Researcher: The surface this antibody Fv covers is a mostly polar helical face of a bacterial zinc transporter, running into a hydrophobic patch and an acidic tail.

The target is: MHEHHDHGPCGSDNQCQGCSNHQEKMSFDEKLGMLLNHWIDHNDSHQTDYKKWAAQAKEEGLTDVVAKILEAMQLFQEGNQRLRQAQQIMVMDQE

The starting Fv is: VH: DVQLQQSGAELVRPGASVKLSCKASGYDFTSHTMHWVKQTPVHGLEWIGAILPSSNKTAYSQKFKGKATKTADKSSSTAYMELRSLTSEDSAVYYCTIGGSGSLAFDYWGQGTLVTVSS VL: DIVMTQSPKSMSMSVGERVTLSCKASENVKNMVSWYQQKPEQSPKLLIYGASRRATGVPDRFTGSGSATDFTLTLSSVQAEDLADYYCGQNLTIHRTFGAGTKLELK

Computed backbone of the complex, before any changes:
């Protein structure tokens, strides 16, 4: 099931002082930088849920299920480190 | 096994330049950012800058712009750092370091190169 | 630059005591803090990354914690081989910065 998670920085409870400045197109690098931040934050937000449910599953005796969830959590964290590496490379200077 | 082998100690006079080397093995040299760190008793650990060998992208601490120049030789898997116009403030141990397996933390360090600037 | 402030500057401990070292960042660095151990005449060695994750081969007595701006390294029971300087550093940005270090001595 695919849902829209658009909170709209203008016209919602979230204040947006820069909404009137959306007249210029963002460069590719600016777009990718924002997406990298978004992807990293999104992935981090799931880690709390995975940890919570792994703890609950452990109490239910689902030892093999827990092991796979923890393994997946480690892989996602490694993935996020790669995305942060990409962010840091983007701001380095070309010689 | 990842190894960073640094060049030997340097005793140099003020005003000279020195080129330090860091030979890497045990990982893909071209795809990992190499960092350089200065250590003195007064300032502790100070980040100098970084280079990505695959593309020669660099970043420098503002303090070290104009002082340090980083290069990399992909064919020999060796990173270099040249320090110019040496003064006594440049006397330090200099490390090369990387994050292994995608880590942003520095989990592999060279053994360090002592540079002593003496008149 | 993000300033990392460590405290105390030094401490003397007996074997078996619990030690807590502090590292504070001048701005939010999320969990992007690492701790390094450096023994005399050696290179720094990574102990903790991601604020709380132990590097390979690091004993369980080392525990990292904290987020945002306040971070700690705890040794649950100090051993003689733990005599060293301890540094925190942030790796949120390409421009890494380190704390000034805490010296741990036995006495």
């Amino acid at each position: 099931m695919h849902e829209h998670h658009d909170h709209g920085p203008c016209g919602s409870d979230n204040q947006c002082q820069g909404c009137s400045n959306h007249q210029e197109k963002m460069s590719f690098d600016e777009k990718l930088g924002m997406l990298l931040n978004h992807w990293i934050d999104h992935n981090d937000s799931h880690q709390t849920d995975y940890k919570k449910w792994a703890a609950q599953a452990k109490e239910e005796g689902l030892t093999d299920v827990v092991a796979k969830i923890l393994e997946a959590m480690q892989l996602f964290q490694e993935g996020n480190q790669r995305l942060r590496q990409a962010q840091q490379i983007m701001v380095m200077d070309q010689e | 096994d990842v190894q960073l082998q640094q060049s030997g100690a340097e005793l140099v006079r003020p005003g000279a330049s020195v080129k330090l080397s860091c030979k890497a093995s045990g990982y893909d040299f071209t795809s990992h950012t190499m960092h350089w760190v200065k250590q003195t008793p007064v300032h502790g650990l100070e980040w100098i800058g970084a280079i990505l060998p695959s593309s020669n992208k660099t970043a420098y601490s503002q303090k070290f712009k104009g002082k340090a120049t980083k290069t990399a030789d992909k064919s020999s898997s060796t990173a270099y750092m040249e320090l110019r116009s040496l003064t006594s403030e440049d006397s330090a141990v200099y490390y090369c370091t990387i994050g292994g397996s995608g880590s942003l933390a520095f989990d592999y360090w060279g053994q360090g190169t002592l540079v002593t600037v003496s008149s | 630059d993000i300033v990392m402030t460590q405290s105390p500057k030094s401490m003397s401990m007996s074997v078996g005591e619990r030690v807590t070292l502090s590292c504070k960042a001048s701005e939010n660095v999320k969990n992007m803090v690492s701790w390094y151990q450096q023994k005399p005449e050696q290179s720094p060695k990574l102990l903790i990354y991601g604020a709380s994750r132990r590097a390979t081969g690091v004993p369980d007595r080392f525990t990292g914690s904290g987020s945002a701006t306040d971070f700690t390294l705890t040794l649950s029971s100090v051993q003689a081989e733990d005599l060293a300087d301890y540094y925190c550093g942030q790796n949120l940005t390409i421009h890494r910065t380190f704390g000034a270090g805490t010296k741990l001595e036995l006495k």

Modeller: Every structure here, and every gain, loss or tie, is computed rather than measured. H: and L: mark the binder's heavy and light chains, target residues have no prefix, and numbering runs sequentially along each chain.

Researcher: What does H:A50->L + H:N56->Y + H:T58->Y do?

Modeller: It ranks lower than the start. Originally, H:T58 hydrogen-bonds to D93 and E95, while H:A50 grazes M92 and H:N56 the tail. The mutant has no reliable pose, so crowding is only a guess.

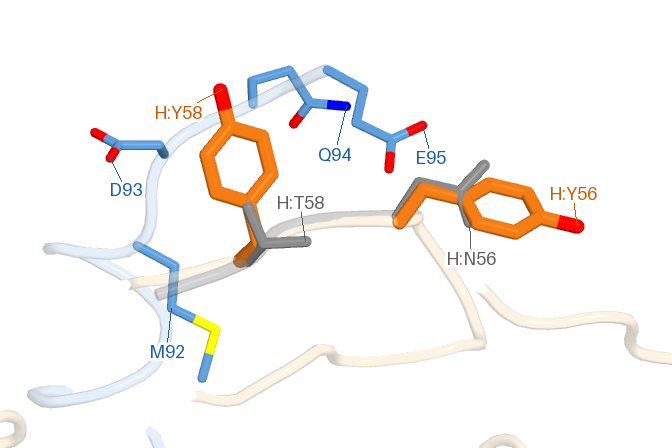
H:T58->Y and H:N56->Y near M92 to E95, with old side chains gray, new ones orange and target residues blue. In every panel, a dashed line is a polar contact in that particular model; the text goes by what most predictions agree on, which may be fewer bonds.

Researcher: And H:T58->K + H:A59->R?

Modeller: It comes out far behind in the prediction and cannot be placed confidently. H:A59 sits beside M92, where a long, charged side chain may fit poorly.

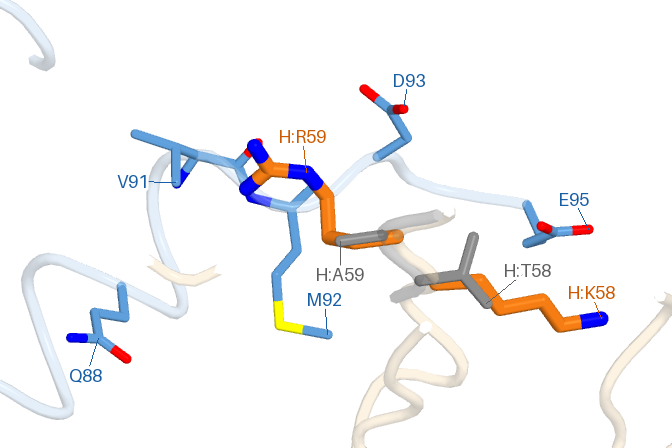
H:A59->R and H:T58->K overlaid on the earlier pose, near M92, D93 and E95.

Researcher: What about H:T58->K + H:S103->N + L:L92->R?

Modeller: It ranks about level. H:K58 keeps the backbone bond to D93 and adds a salt bridge to E95, H:N103 only brushes Q85, and L:R92 retains the backbone bond to Q88. Lysine's tolerance here casts suspicion on H:R59 in the previous mutant.

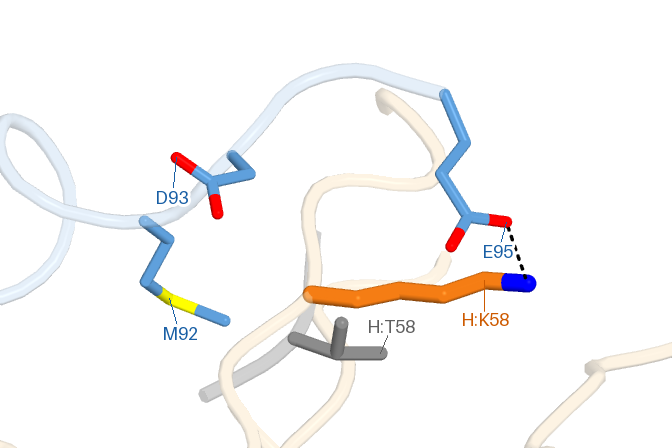
H:T58->K beside M92, D93 and E95.

Researcher: H:L52->V + H:G102->R + L:Y49->R?

Modeller: This underperforms heavily in silico, with no dependable pose. In the start, H:L52 rests against I89, the H:G102 backbone bonds to Q85, and L:Y49 skims Q81. Added arginines might be repelled by nearby R82.

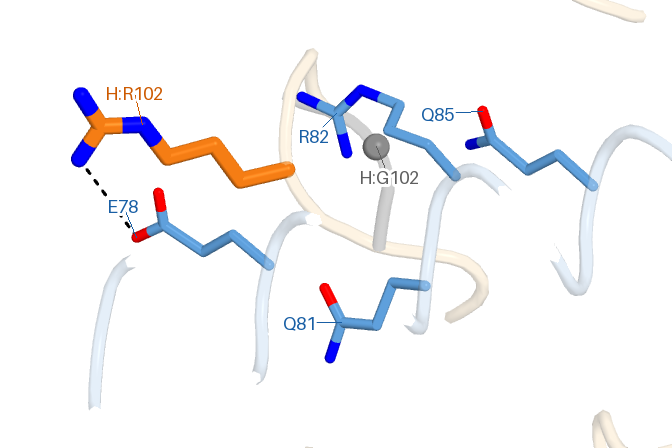
H:G102->R among E78, Q81, R82 and Q85.

Researcher: How about H:K57->F + H:T58->N + H:G102->R?

Modeller: It ranks far lower, and its placement is uncertain. H:K57 lies along I89 and M92 to Q94, so phenylalanine removes a positive charge beside the acidic tail. Replacing H:G102 is again a suspect.

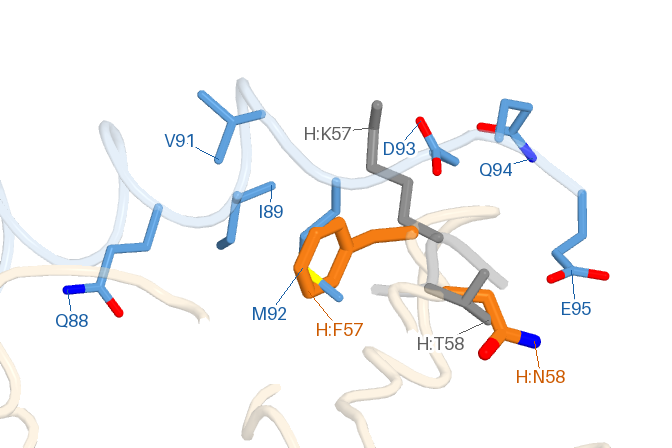
H:K57->F and H:T58->N overlaid on the earlier pose, near I89 and M92 to E95.

Researcher: L:T93->I + L:I94->L?

Modeller: The prediction is essentially unchanged. L:93 stays marginal, and L:L94 still covers Q88 and V91. It loses M92, but H:A59 picks that up, perhaps compensating.

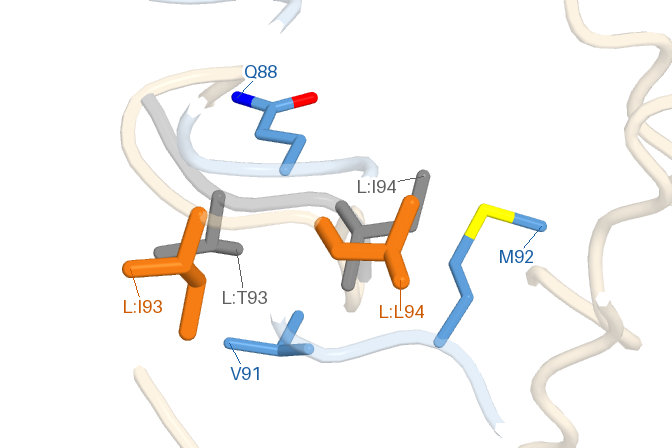
L:I94->L and L:T93->I beside Q88, V91 and M92.

Researcher: And H:S103->G + L:I94->S?

Modeller: That falls far behind in the prediction, without a trustworthy pose. Serine probably cannot replace isoleucine against hydrophobic V91 and M92, and glycine may loosen the loop near Q81 and Q85.

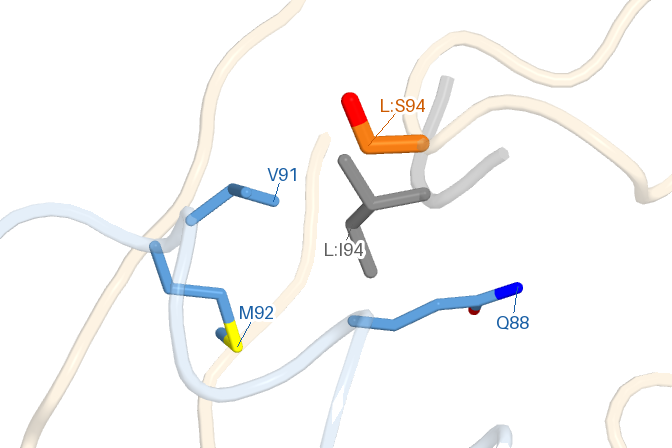
L:I94->S overlaid on the earlier pose, near Q88, V91 and M92.

Researcher: What of H:L52->I + H:G102->Q?

Modeller: It underperforms in silico, and no clear pose emerges. Different branching could disturb packing against I89, or the backbone bond to Q85 could depend on glycine's flexibility.

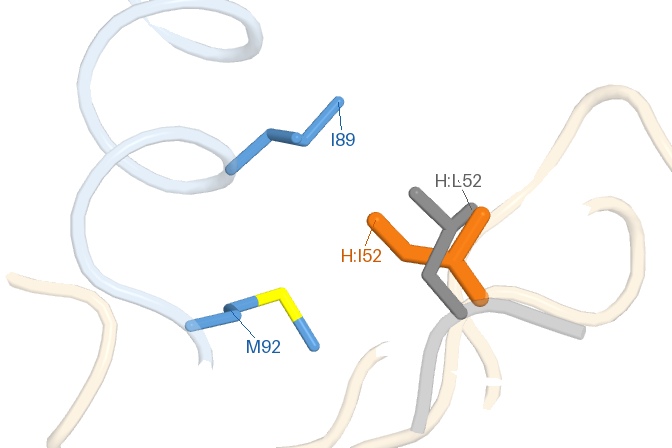
H:L52->I beside I89 and M92.

Researcher: H:S101->N + L:M32->E + L:N91->D?

Modeller: This ranks higher and becomes the running best. L:M32 simply leans on R84; glutamate keeps that contact and adds a salt bridge to R84 and a hydrogen bond to Q81. L:D91 retains the backbone bond to Q88, while H:N101 loses the one to R82. Charge pairing is the likeliest benefit, though it isn't isolated.

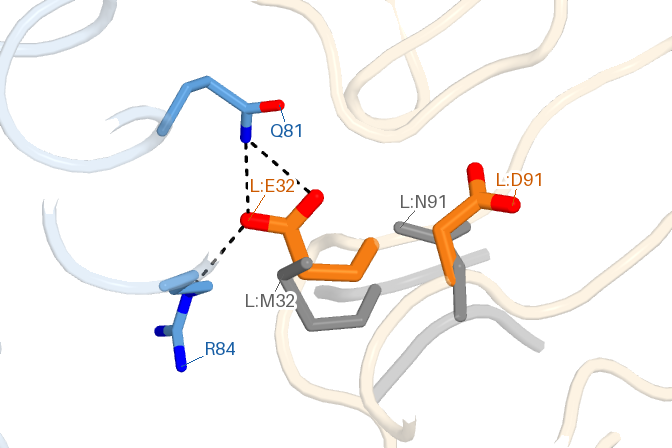
L:M32->E and L:N91->D with Q81 and R84.

Researcher: From there, L:L92->H + L:H95->N + L:R96->T?

Modeller: It roughly ties. L:92 and L:96 lose their bonds to Q88, and L:95 has no lasting contact either way. Heavy-chain contacts shift around the tail, but don't clearly explain the tie.

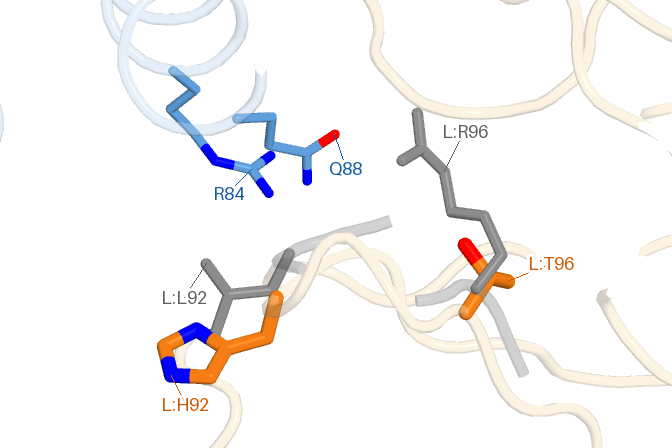
L:L92->H and L:R96->T near R84 and Q88.

Researcher: H:A59->K + L:E32->D + L:I94->P?

Modeller: It ranks far lower, with no convincing pose. Aspartate may fall short of Q81 and R84, proline may distort the loop against Q88 and V91, and H:59 again brings a long cation beside M92.

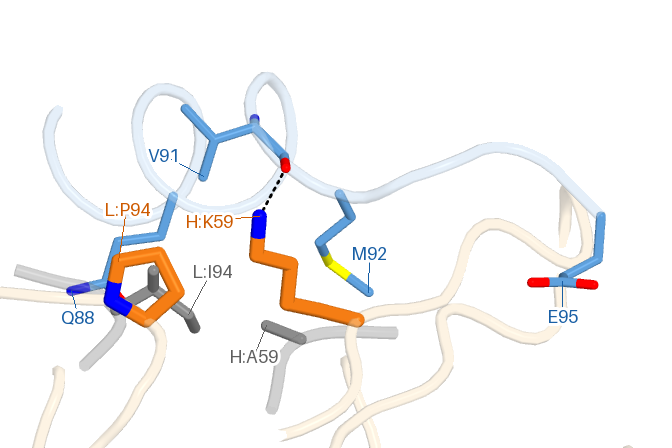
L:I94->P and H:A59->K near Q88, V91, M92 and E95.

Researcher: What does H:K57->R + H:S103->Y give?

Modeller: It outperforms the running best in silico, and both substitutions carry forward. H:R57 keeps lysine's contacts with M92 and D93 and adds hydrogen bonds to the I89 and M92 backbone, plausibly because its guanidinium offers several donors. H:Y103 preserves serine's backbone bond to Q85.

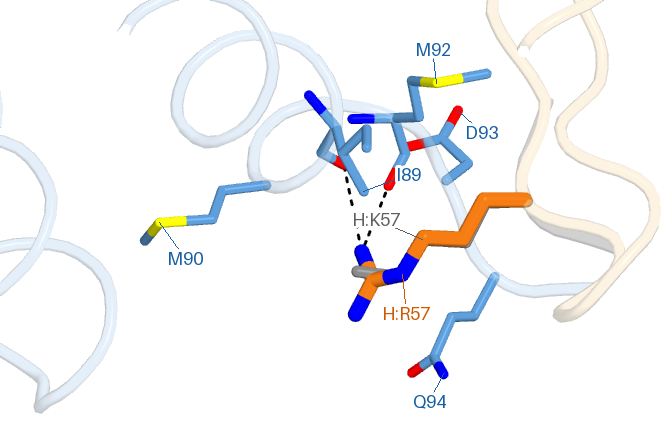
H:K57->R with I89, M90, M92, D93 and Q94.

Researcher: And H:T33->I + H:L104->T + L:Y49->W?

Modeller: It comes out ahead in the prediction, becoming the running best. H:I33 reaches I89 as well as M92. H:T104 trades packing against Q85 for a side-chain hydrogen bond to Q81. In the framework, where tyrosine merely grazes Q74, L:W49 spreads across Q77, E78 and Q81. Any of these could contribute.

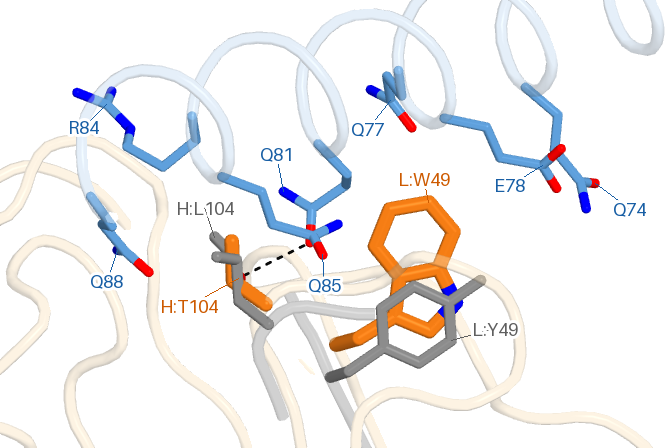
H:L104->T and L:Y49->W along Q77, E78, Q81, R84 and Q85.

Researcher: H:L52->Y + H:T58->Y + L:T93->E?

Modeller: It ranks about the same, so the running best stays. H:Y52 touches M92 as well as I89, H:Y58 lies against D93 and E95 with its backbone bond intact, and L:E93 remains peripheral. The extra contact brings no evident benefit.

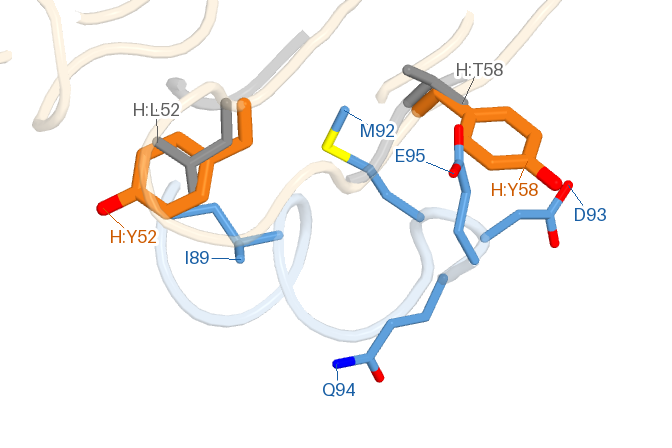
H:T58->Y and H:L52->Y near I89 and M92 to E95.

Researcher: How about H:G99->A + H:G102->K?

Modeller: It underperforms in silico. H:A99 gains only a glancing contact with Q85. H:K102 reaches E78 but gives up glycine's backbone bonds to R82 and Q85, suggesting that a side chain disrupts this loop's fit.

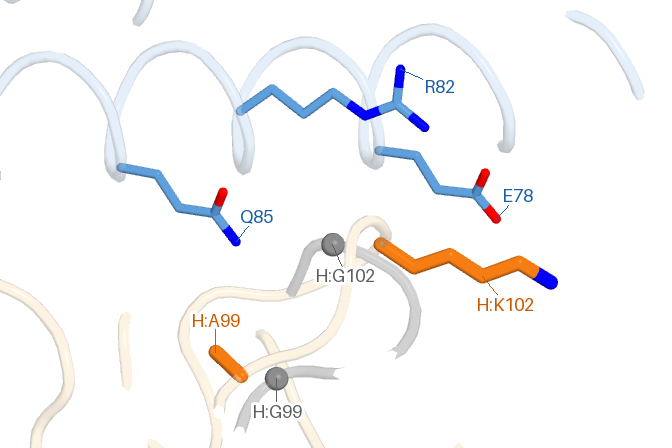
H:G102->K and H:G99->A near E78, R82 and Q85.

Researcher: H:Y103->Q + L:L92->N?

Modeller: It comes out behind in the prediction. H:Q103 settles against Q81, but L:N92 loses leucine's packing with R84 and backbone bond to Q88. L:W49 also slips off Q77 and E78, so H:Y103, despite its light target contact, may support its neighbours.

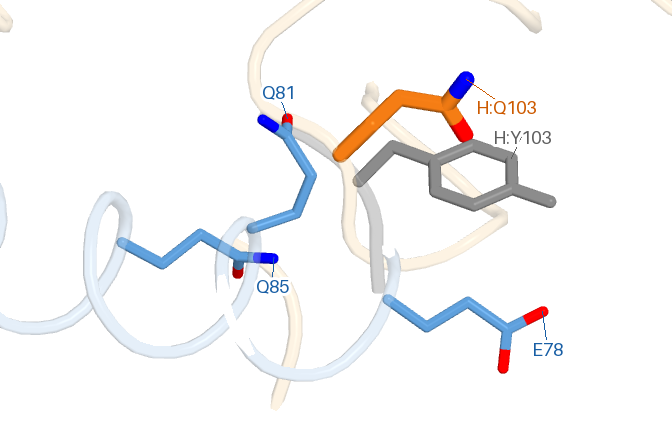
H:Y103->Q beside E78, Q81 and Q85.

Researcher: And H:A50->Y + H:T58->Y + L:N31->H?

Modeller: It ranks lower. H:Y50 gains bonds to the I89 and V91 backbone, and H:Y58 to that of E95, while L:31 loses its faint touch on D44. However, H:I33 leaves M92, H:L52 leaves I89, and H:R57 loses its bond to M92. Bulk at H:50 may displace these neighbours.

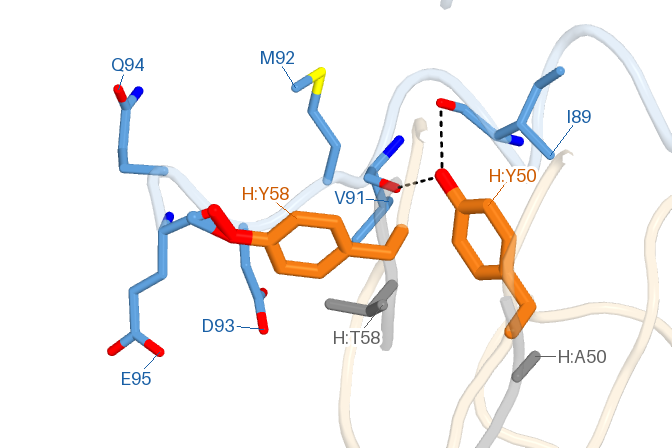
H:T58->Y and H:A50->Y near I89 and V91 to E95.

Researcher: Which design is best overall?

Modeller: The one carrying H:T33->I + H:K57->R + H:S101->N + H:S103->Y + H:L104->T + L:M32->E + L:Y49->W + L:N91->D. It ranks far higher than the start, with moderate confidence in its predicted interface.

Its sequence is: VH: DVQLQQSGAELVRPGASVKLSCKASGYDFTSHIMHWVKQTPVHGLEWIGAILPSSNRTAYSQKFKGKATKTADKSSSTAYMELRSLTSEDSAVYYCTIGGNGYTAFDYWGQGTLVTVSS VL: DIVMTQSPKSMSMSVGERVTLSCKASENVKNEVSWYQQKPEQSPKLLIWGASRRATGVPDRFTGSGSATDFTLTLSSVQAEDLADYYCGQDLTIHRTFGAGTKLELK

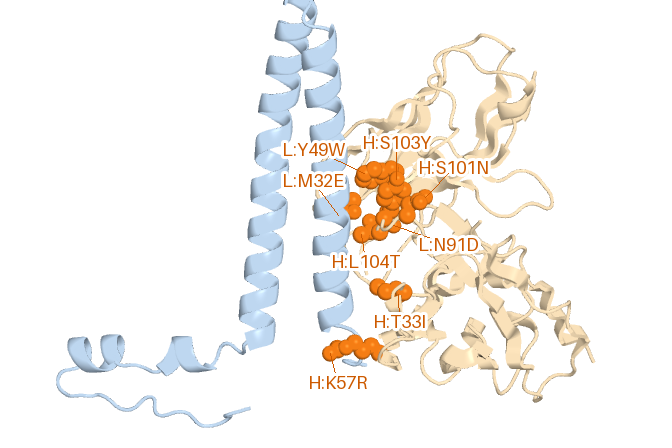
The final complex, with the target pale blue, the binder pale orange and substituted side chains as orange spheres.

Researcher: What does this target want from a binder?

Modeller: The predictions favor hydrophobic side chains at H:33, H:52 and L:94 around I89, V91 and M92, with arginine at H:57 bonding to the target backbone. H:58 holds D93 through its own backbone and tolerates different side chains.

Along the helix, they favor glutamate at L:32 for R84, threonine at H:104 for Q81, and tryptophan at L:49 over Q77 and E78. Backbone groups at H:101 and H:102 engage R82 and Q85, and those at L:91 and L:92 engage Q88.

Since substitutions come in groups, individual preferences are inferences. The predictions argue against replacing H:G102, adding bulk at H:50, placing long cations at H:59, or putting serine or proline at L:94.